# Side-chain swaps in an antibody Fv against a Bacillales NUDIX hydrolase

Target, the NUDIX hydrolase: MKGGYDVLTDQQMIVAVKGIIYHKGKVLLLKRSLEEQSGAGEWEIPGGKIEFDEKLEEALQRESKEEIGLDTKVEELLYATTFKTDLHRQIILLVYLCVTKGEEVTLSDEHSEYIWADEEELRLRLPQRIIEEWEENNVFKRMKG

Starting Fv: VH: EVQLLESGGDLIQPGGSLRLSCAASGVTLSSKGTSWVRQAPGKGLEWVSIIYLSGYTLYADSVKGRFTISRDNSKNTLYLQMHSLRAEDTAVYYCARSNEYYNMGVWGKGTTVTVSS VL: DIVMTQSPSFLSASVGDRVTITCRASQGSELPAAWYQQKPGKAPKLLIQAGGILHSGVPSRFSGSGSGTEFTLTISSLQPEDFATYYCQQDYSSQVTFGQGTKVEIK

Modelled complex:
């Protein structure tokens, strides 16, 4: 008999929002803290899961304030995609273009570093699958307006 | 049916140059990323380079400055121009096309490059 | 550079056995690794793509799991045609990394 193990593992569909925060020709990238269980040390754009009863843009604004201390204005939905992080967890990801007037970043414990990246830095720091996804969705052109 | 067919592999002396081709049919190469991956005799797989939809390119450190990936959209053909070849460049060279999950879903049969005195 | 190390490098098993191959990366990723099969003299072939999803035409006896820095490929009931070398693969900043391979021989 399995002792203490939860036999029923929920299959989860999780909605997440992420923001390409564009400011003065650069995009904010965050490096995940080494304490994170998945993706530790990877570079990413800000964002997170939506909460129940929360609107998509509100979630992104909340996550931006929590993770980086910035007030952001959501400009446009750039694309939506889906992927699985394991056998029981599927993410529906919505990626938005955002702008900010403030540029001072205050990181939460979830991230250890940040950079305001130009396009070359984006292509060098983000994982290759993300760069190919951005290519398919014409993100590099669209984020400049 | 999607097919990738590499050609241009040869025996060449160190310091030489060689151009590999990968002709595609059943798919438009410019619609996804396309990579070169190589495999030295008796060894594992080593990624060499990718060209993205836009034509932007990335290279493994081991080949930067010596190899150039390119694509001719009118011929639906991928190229790898290799210069300053070394013994350690000896390998079977595969072209591989990304799928909707950004993994290498379609591979050619490979072309063999041997760099030897 | 980021290294992916497969364990074991070599295994021998009987038809019908459950086989597990582990891939450990020196850096974390949000997505599970992909897995490729290569038979002698042939090109690699995609088995498991990101998210643990079977590639088209791949038998259901193959499965992939894991997250962060540790990933597994499982063959639930080894068949004679599964004699091959298996590679894990992950994409990272400015590179794509393969494991060194695991050769599976049928006893």
């Amino acid at each position: 008999m399995k002792g203490g193990y939860d036999v029923l593992t929920d299959q989860q569909m999780i909605v997440a929002v992420k923001g390409i925060i564009y400011h003065k020709g650069k995009v904010l990238l965050l490096k995940r803290s080494l304490e994170e269980q998945s993706g530790a040390g990877e570079w990413e754009i800000p964002g997170g899961k939506i909460e129940f009863d929360e609107k998509l843009e509100e979630a992104l604004q909340r996550e931006s304030k929590e993770e980086i201390g910035l007030d952001t204005k959501v400009e446009e939905l750039l694309y939506a995609t889906t992927f699985k992080t394991d056998l029981h967890r599927q993410i529906i990801l919505l990626v938005y273009l955002c702008v900010t007037k403030g540029e001072e970043v205050t990181l939460s414990d979830e991230h250890s570093e940040y950079i305001w990246a130009d396009e070359e830095e984006l292509r060098l720091r983000l994982p290759q699958r993300i760069i190919e996804e951005w290519e398919e969705n014409n993100v590099f052109k669209r984020m400049k307006g | 049916e999607v097919q990738l067919l590499e050609s241009g592999g040869d025996l060449i002396q160190p310091g030489g140059s060689l151009r590999l081709s990968c002709a595609a049919s059943g798919v438009t190469l410019s619609s996804k990323g396309t990579s070169w991956v190589r495999q030295a005799p008796g060894k594992g797989l080593e990624w060499v380079s990718i060209i993205y939809l836009s034509g932007y390119t990335l290279y493994a450190d081991s080949v930067k400055g010596r190899f150039t990936i390119s694509r001719d959209n009118s011929k639906n053909t991928l190229y790898l121009q290799m210069h300053s070849l070394r013994a350690e460049d000896t390998a079977v060279y595969y072209c591989a096309r990304s799928n909707e999950y950004y993994n290498m879903g379609v591979w050619g049969k490979g072309t063999t490059v041997t760099v030897s005195s | 550079d980021i290294v992916m190390t497969q364990s074991p490098s070599f295994l021998s098993a009987s038809v019908g056995d459950r086989v597990t191959i582990t891939c450990r990366a020196s850096q974390g990723s949000e997505l599970p690794a992909a897995w490729y099969q290569q038979k002698p003299g042939k090109a690699p072939k995609l088995l498991i793509q990101a998210g643990g999803i079977l590639h088209s035409g791949v038998p259901s006896r193959f499965s992939g799991s894991g997250s962060g820095t540790e990933f597994t490929l499982t063959i639930s009931s080894l068949q004679p045609e599964d004699f091959a070398t298996y590679y894990c693969q992950q994409d990272y900043s400015s590179q794509v990394t393969f494991g060194q391979g695991t050769k599976v021989e049928i006893k």

The site centered on a largely helical, charged stretch of the target from Arg123 to Glu136. The heavy chain (HC) faced mainly Glu132, Glu135 and Glu136. The light chain (LC) lay along Leu124 to Arg129 and also reached Arg32, the Gly39 loop and the Phe83 to Thr85 strand.

Residues without an HC or LC label belong to the target, and numbering is sequential along each chain. The parent sequence means the best design up to that point. Every structure and effect reported here was computed rather than measured.

## HC tyrosines on the target helices

The first design was HC Tyr56Arg, replacing a ring that rested against Arg123. In this binder, the swap was predicted to reduce binding sharply. No reliable pose emerged, plausibly because it traded a stacking surface for a positive charge beside another arginine.

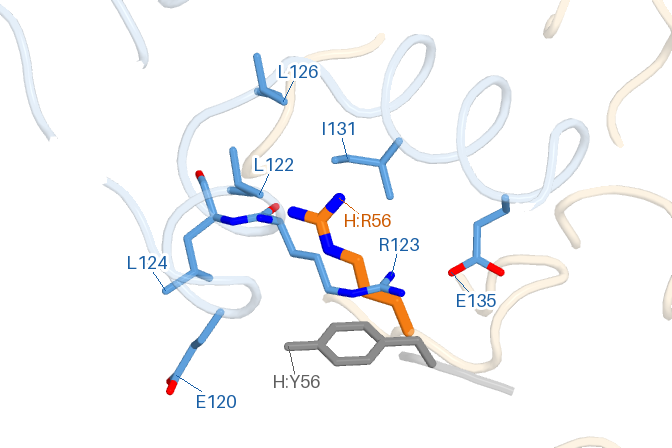
HC Tyr56Arg laid onto the parent's pose near Arg123, with the old side chain gray, the new one orange and target residues blue. Dashes in these pictures mark polar contacts in a single prediction; the text follows the consensus of the predictions, so the two can differ.

HC Tyr102Phe removed the hydroxyl from a residue that packed against Arg129, Glu132, Glu133 and Glu136 and hydrogen-bonded to Glu136. With it introduced, predicted affinity fell steeply. The ring kept all its packing partners, which pointed to the lost hydrogen bond as the cause.

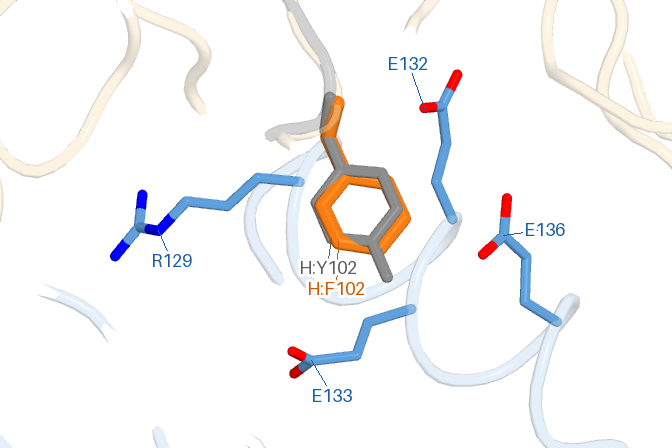
HC Tyr102Phe with Arg129, Glu132, Glu133 and Glu136.

## CDR loops around Gln128 and Glu135

In LC Gly52Ala/Ile53Val/Tyr92Phe, the original residues respectively grazed Leu87, packed against Lys84 and shared a backbone hydrogen bond with Gln128. The computed outcome was a much less stable complex. LC Ala52 reached Lys84 and Asp86, and LC Val53 kept Lys84, but the Gln128 bond disappeared. LC Leu31 also lost Phe83 and LC Pro32 lost Thr85, suggesting a shift along that strand.

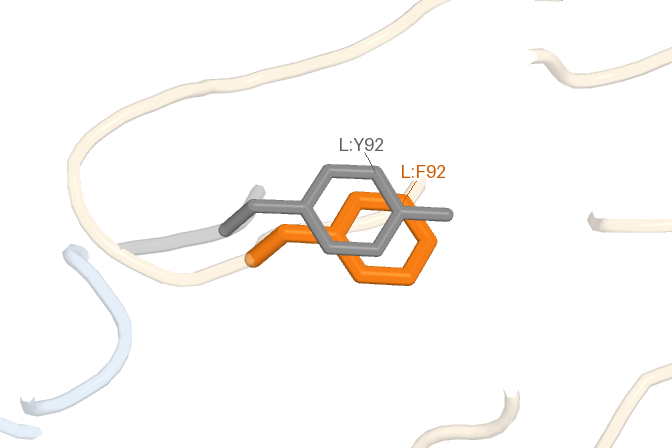
LC Tyr92Phe, with no target residue near enough to be drawn.

Next came HC Tyr52His/Ser98Met with LC Ser29Asn. The tyrosine covered Ile131, Glu132 and Glu135, the HC serine hydrogen-bonded to Glu132, and the LC serine bonded to Gly39 through its backbone. Together the swaps reduced predicted binding. The histidine kept the same neighbors and the asparagine added a bond to Arg129, but the methionine made no lasting contact. Losing the Glu132 bond may have contributed.

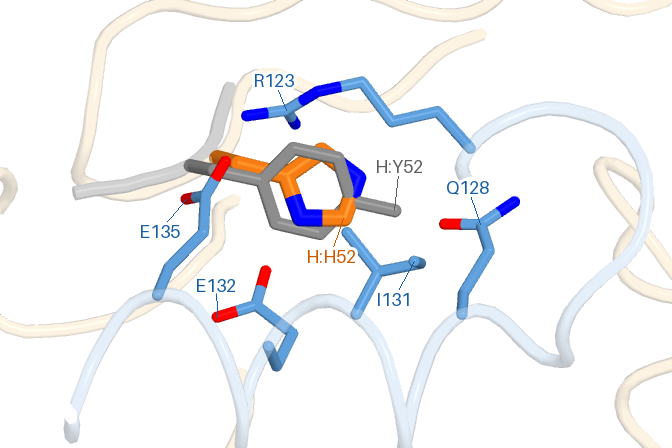
HC Tyr52His with Gln128, Ile131, Glu132 and Glu135.

LC Ser94Asp replaced a hydroxyl bonded to the backbone of Leu124. Modelled affinity dropped heavily, and the pose became uncertain. Aspartate cannot normally donate that bond, and burying its charge near backbone carbonyls was probably costly.

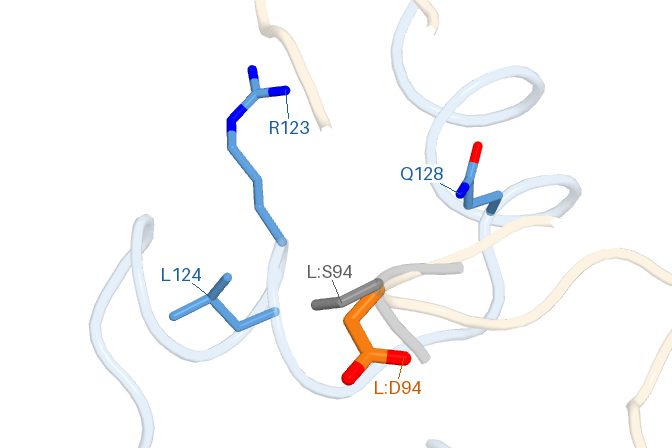
LC Ser94Asp laid onto the parent's pose beside Arg123, Leu124 and Gln128.

HC Leu53Pro changed a residue lying against Glu135 and Glu136. The complex was predicted to be about as stable as before. Proline only brushed Glu135, so the leucine's packing seemed dispensable. The parent sequence was still the starting Fv.

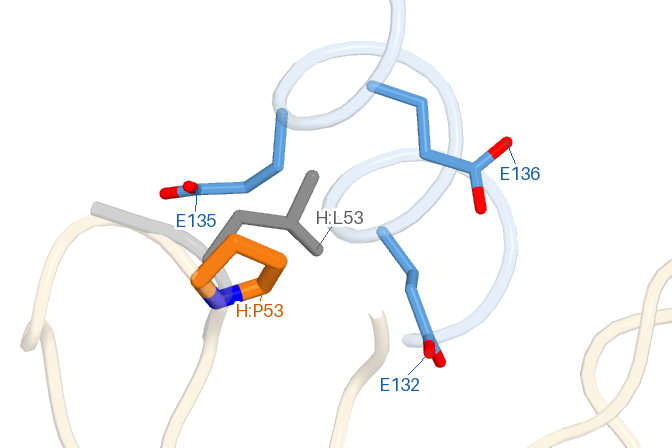
HC Leu53Pro with Glu132, Glu135 and Glu136.

## CDR-L3 and CDR-L1

LC Ser93Thr added a methyl to a residue that packed against Arg125 and bonded to its backbone. In this binder, it boosted predicted binding and entered the parent sequence. Threonine gave up Arg125 and took over the Gln128 backbone bond from LC Tyr92. LC Ser94 now packed against Leu124, HC Ile50 met Gln128, and LC Gln27 bonded to Gly41. The branched side chain may have reseated the loop.

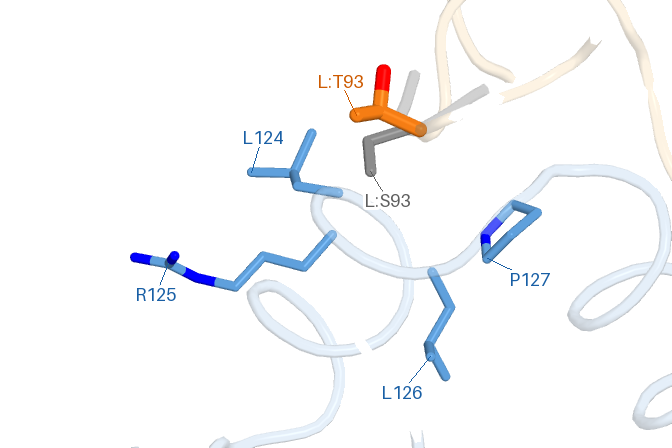
LC Ser93Thr beside Leu124, Arg125, Leu126 and Pro127.

In LC Glu30Ile/Leu31Ile/Tyr92Phe, the glutamate had a salt bridge to Arg32 but sat near the like-charged Glu44. The leucine contacted Phe83 and Arg129, and the tyrosine skimmed Glu42 and Pro127. With these swaps, predicted affinity fell. LC Ile30 packed against Arg32 and Ser38, and LC Ile31 kept the leucine's partners. However, LC Thr93 returned to Arg125, while the bonds from LC Gln27 to Gly41 and LC Ser94 to Gln128 vanished, perhaps undoing the earlier gain.

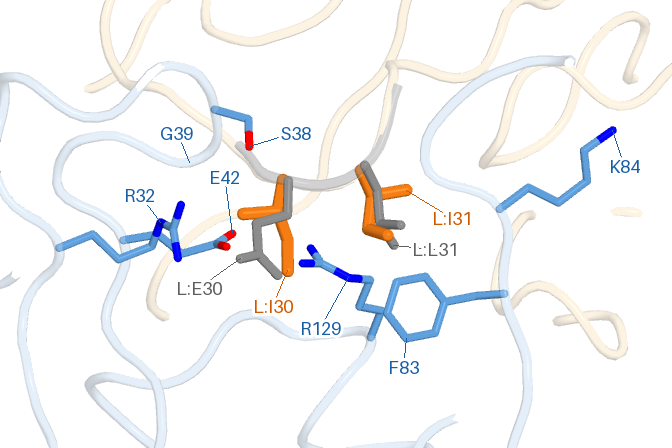
LC Glu30Ile/Leu31Ile with Arg32, Ser38, Glu42, Phe83 and Arg129.

LC Glu30Ile/Tyr92Phe/Ser94Ala repeated two of those swaps and changed the serine that contacted Leu124 and Gln128. The computed outcome was a more stable complex, and all three were carried forward. LC Ala94 lost the hydroxyl bond but still packed against Leu124, kept the backbone bond to Gln128 and added one to Leu126. A small nonpolar residue may have let the backbones pair more closely. LC Ile30 lay against Arg32, and LC Phe92 stayed peripheral.

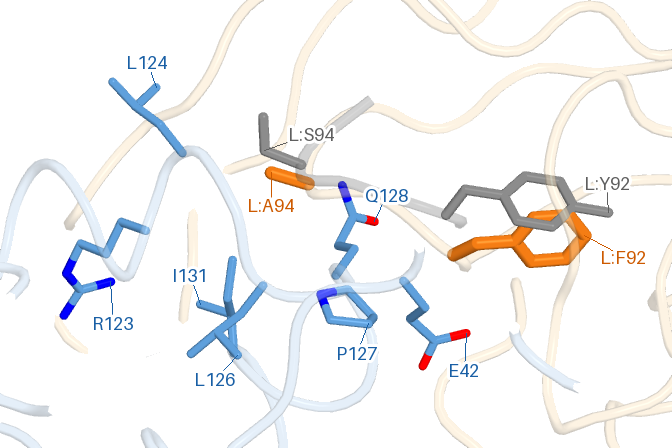
LC Tyr92Phe/Ser94Ala with Glu42, Leu124, Leu126, Pro127 and Gln128.

LC Gly51Thr/Phe92Tyr/Val96Arg altered a glycine barely reaching Lys84 and Asp86, the peripheral ring, and a valine packed against Gln128. Predicted binding weakened greatly. The arginine formed a salt bridge with Glu132 and the tyrosine met Glu42, while the threonine found no stable partner. LC Gln27 and LC Gly28 lost Gly41 and Ala40, which may have outweighed the gains.

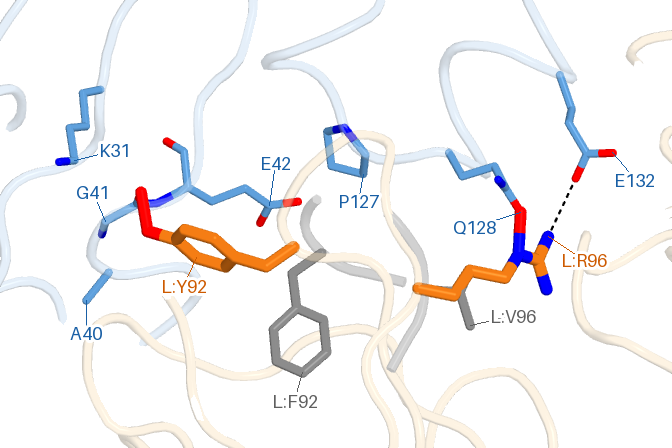
LC Phe92Tyr/Val96Arg with Glu42, Pro127, Gln128 and Glu132.

## The Gln128 and Glu132 face and CDR-L2

HC Tyr52Asn came with LC Gly28Asp/Val96His. The tyrosine now spanned Gln128, Ile131, Glu132 and Glu135, the glycine's backbone bonded to Ala40, and the valine touched Gln128. With all three introduced, predicted affinity plunged. There was no trustworthy pose to interpret, though asparagine would offer far less surface than the ring.

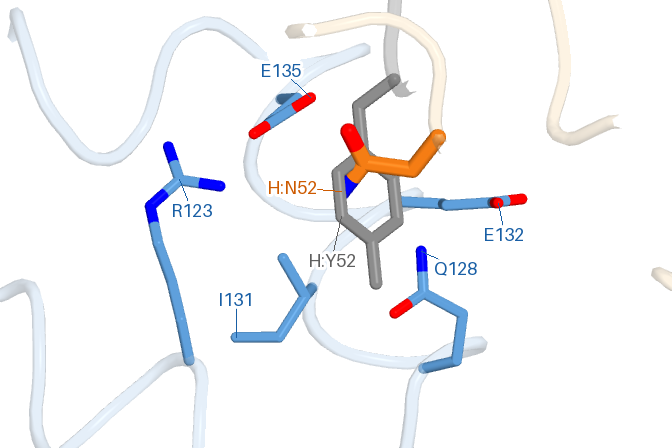
HC Tyr52Asn with Gln128, Ile131, Glu132 and Glu135.

HC Tyr52Ala/Ser54Lys with LC Gly52Glu changed that same tyrosine, a serine hydrogen-bonded to Glu135, and the glycine near Leu87. The complex was predicted to be strongly destabilized, again without a dependable pose. Loss of the ring was a plausible cause, but the swaps could not be separated.

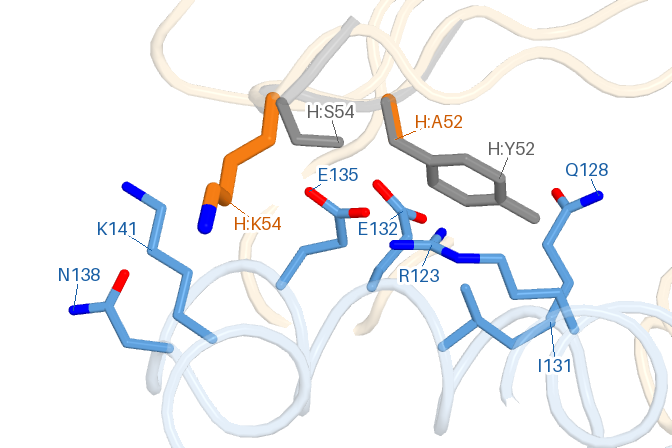
HC Tyr52Ala/Ser54Lys laid onto the parent's pose near Ile131, Glu132 and Glu135.

HC Gly33Lys added a side chain where the backbone bonded to Glu132. In this binder, it reduced predicted binding. Lysine kept that bond and gained a Glu132 salt bridge and a hydrogen bond to Gln128. Yet LC Asp91 lost packing and a backbone bond with Arg129, and LC Thr93 lost its Gln128 bond. The added bulk probably displaced CDR-L3.

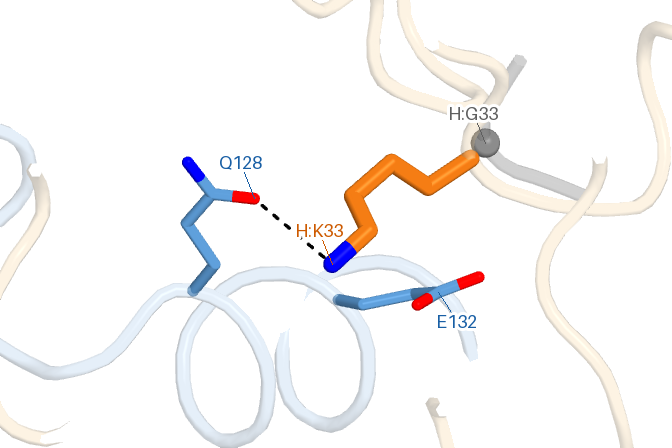
HC Gly33Lys with Gln128 and Glu132.

LC Gly52Glu/Phe92Leu/Val96Glu revisited the light contacts with Leu87 and Pro127 and the packing against Gln128. Modelled affinity fell a long way. LC Glu52 paired with Lys84 and LC Glu96 still touched Gln128, but CDR-L1 lost its bonds to Gly39 and Gly41. A carboxylate at LC 96 might also have been repelled by Glu132.

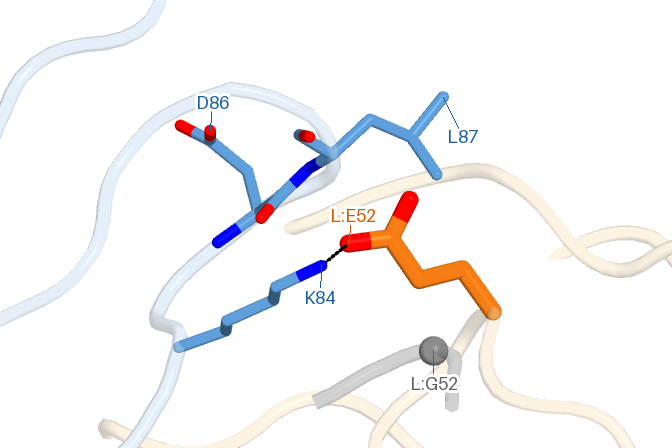
LC Gly52Glu with Lys84, Asp86 and Leu87.

## The CDR-L1 edge

HC Ile50Asn with LC Gln27Tyr/Phe92Leu replaced residues that packed against Gln128, bonded to Gly41 and skimmed Glu42, respectively. The computed outcome was an essentially unchanged complex, and the parent sequence was kept. The asparagine retained Gln128, the tyrosine moved to Leu34 and the leucine packed against Glu42. A new salt bridge from HC Lys32 to Glu132 may have helped offset lost backbone bonds to Gly39 and Gln128.

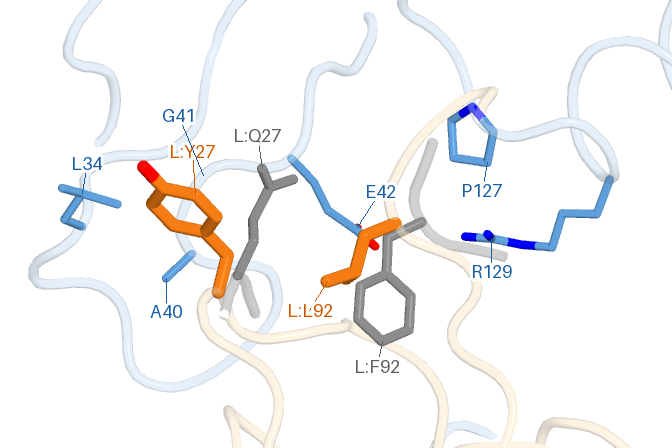
LC Gln27Tyr/Phe92Leu with Leu34, Gly41, Glu42 and Pro127.

LC Leu31Ile, now alone, changed a residue contacting Phe83, Thr85 and Arg129. It did not appreciably alter predicted binding and was not kept. Isoleucine lost only Thr85. This design differed from the weaker LC Glu30Ile/Leu31Ile/Tyr92Phe design only by LC Ser94Ala, which singled out the alanine as helpful in that background.

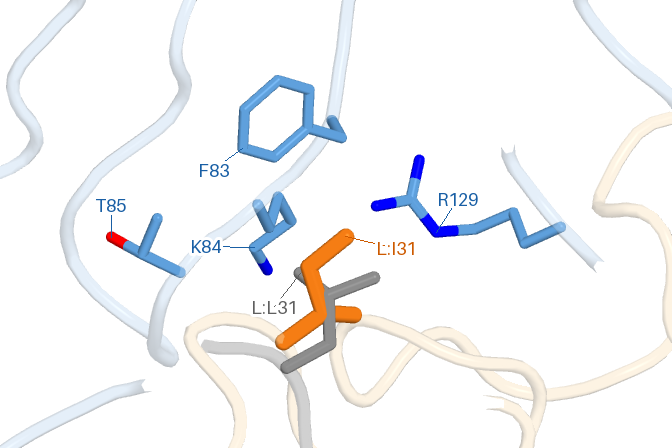
LC Leu31Ile with Phe83, Lys84, Thr85 and Arg129.

## What the site asks of a binder

The best design carried LC Glu30Ile/Tyr92Phe/Ser93Thr/Ser94Ala. It had a confidently modelled interface and was predicted to bind far better than the starting Fv.

Its sequence: VH: EVQLLESGGDLIQPGGSLRLSCAASGVTLSSKGTSWVRQAPGKGLEWVSIIYLSGYTLYADSVKGRFTISRDNSKNTLYLQMHSLRAEDTAVYYCARSNEYYNMGVWGKGTTVTVSS VL: DIVMTQSPSFLSASVGDRVTITCRASQGSILPAAWYQQKPGKAPKLLIQAGGILHSGVPSRFSGSGSGTEFTLTISSLQPEDFATYYCQQDFTAQVTFGQGTKVEIK

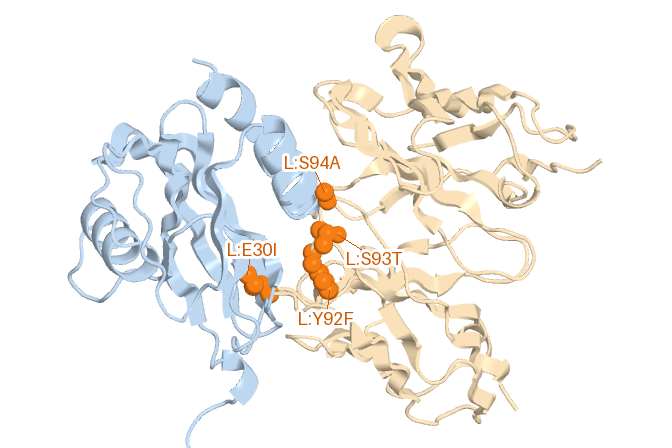
The final complex, with the target pale blue, the binder pale orange and the changed side chains as orange spheres.

The predictions favored backbone pairing of CDR-L3 with Leu126 and Gln128, using threonine at LC 93 and alanine at LC 94, beside the salt bridge from LC Asp91 to Arg129. On the helices, they favored tyrosine at HC 102 for its bond to Glu136, tyrosine at HC 56 against Arg123, and glycine at HC 33. Keeping HC Tyr52, HC Ser54, HC Ser98, LC Gly52 and LC Val96 also looked prudent, though these were only changed in combinations. HC 53 tolerated proline, and LC 31 accepted either leucine or isoleucine.

The main thing the predictions argued against was adding charge within the interface, as at HC 33, HC 56 and LC 94. Even charged swaps that formed salt bridges came in designs with weaker predicted binding, alongside lost backbone bonds to Gln128 or the Gly39 to Gly41 loop.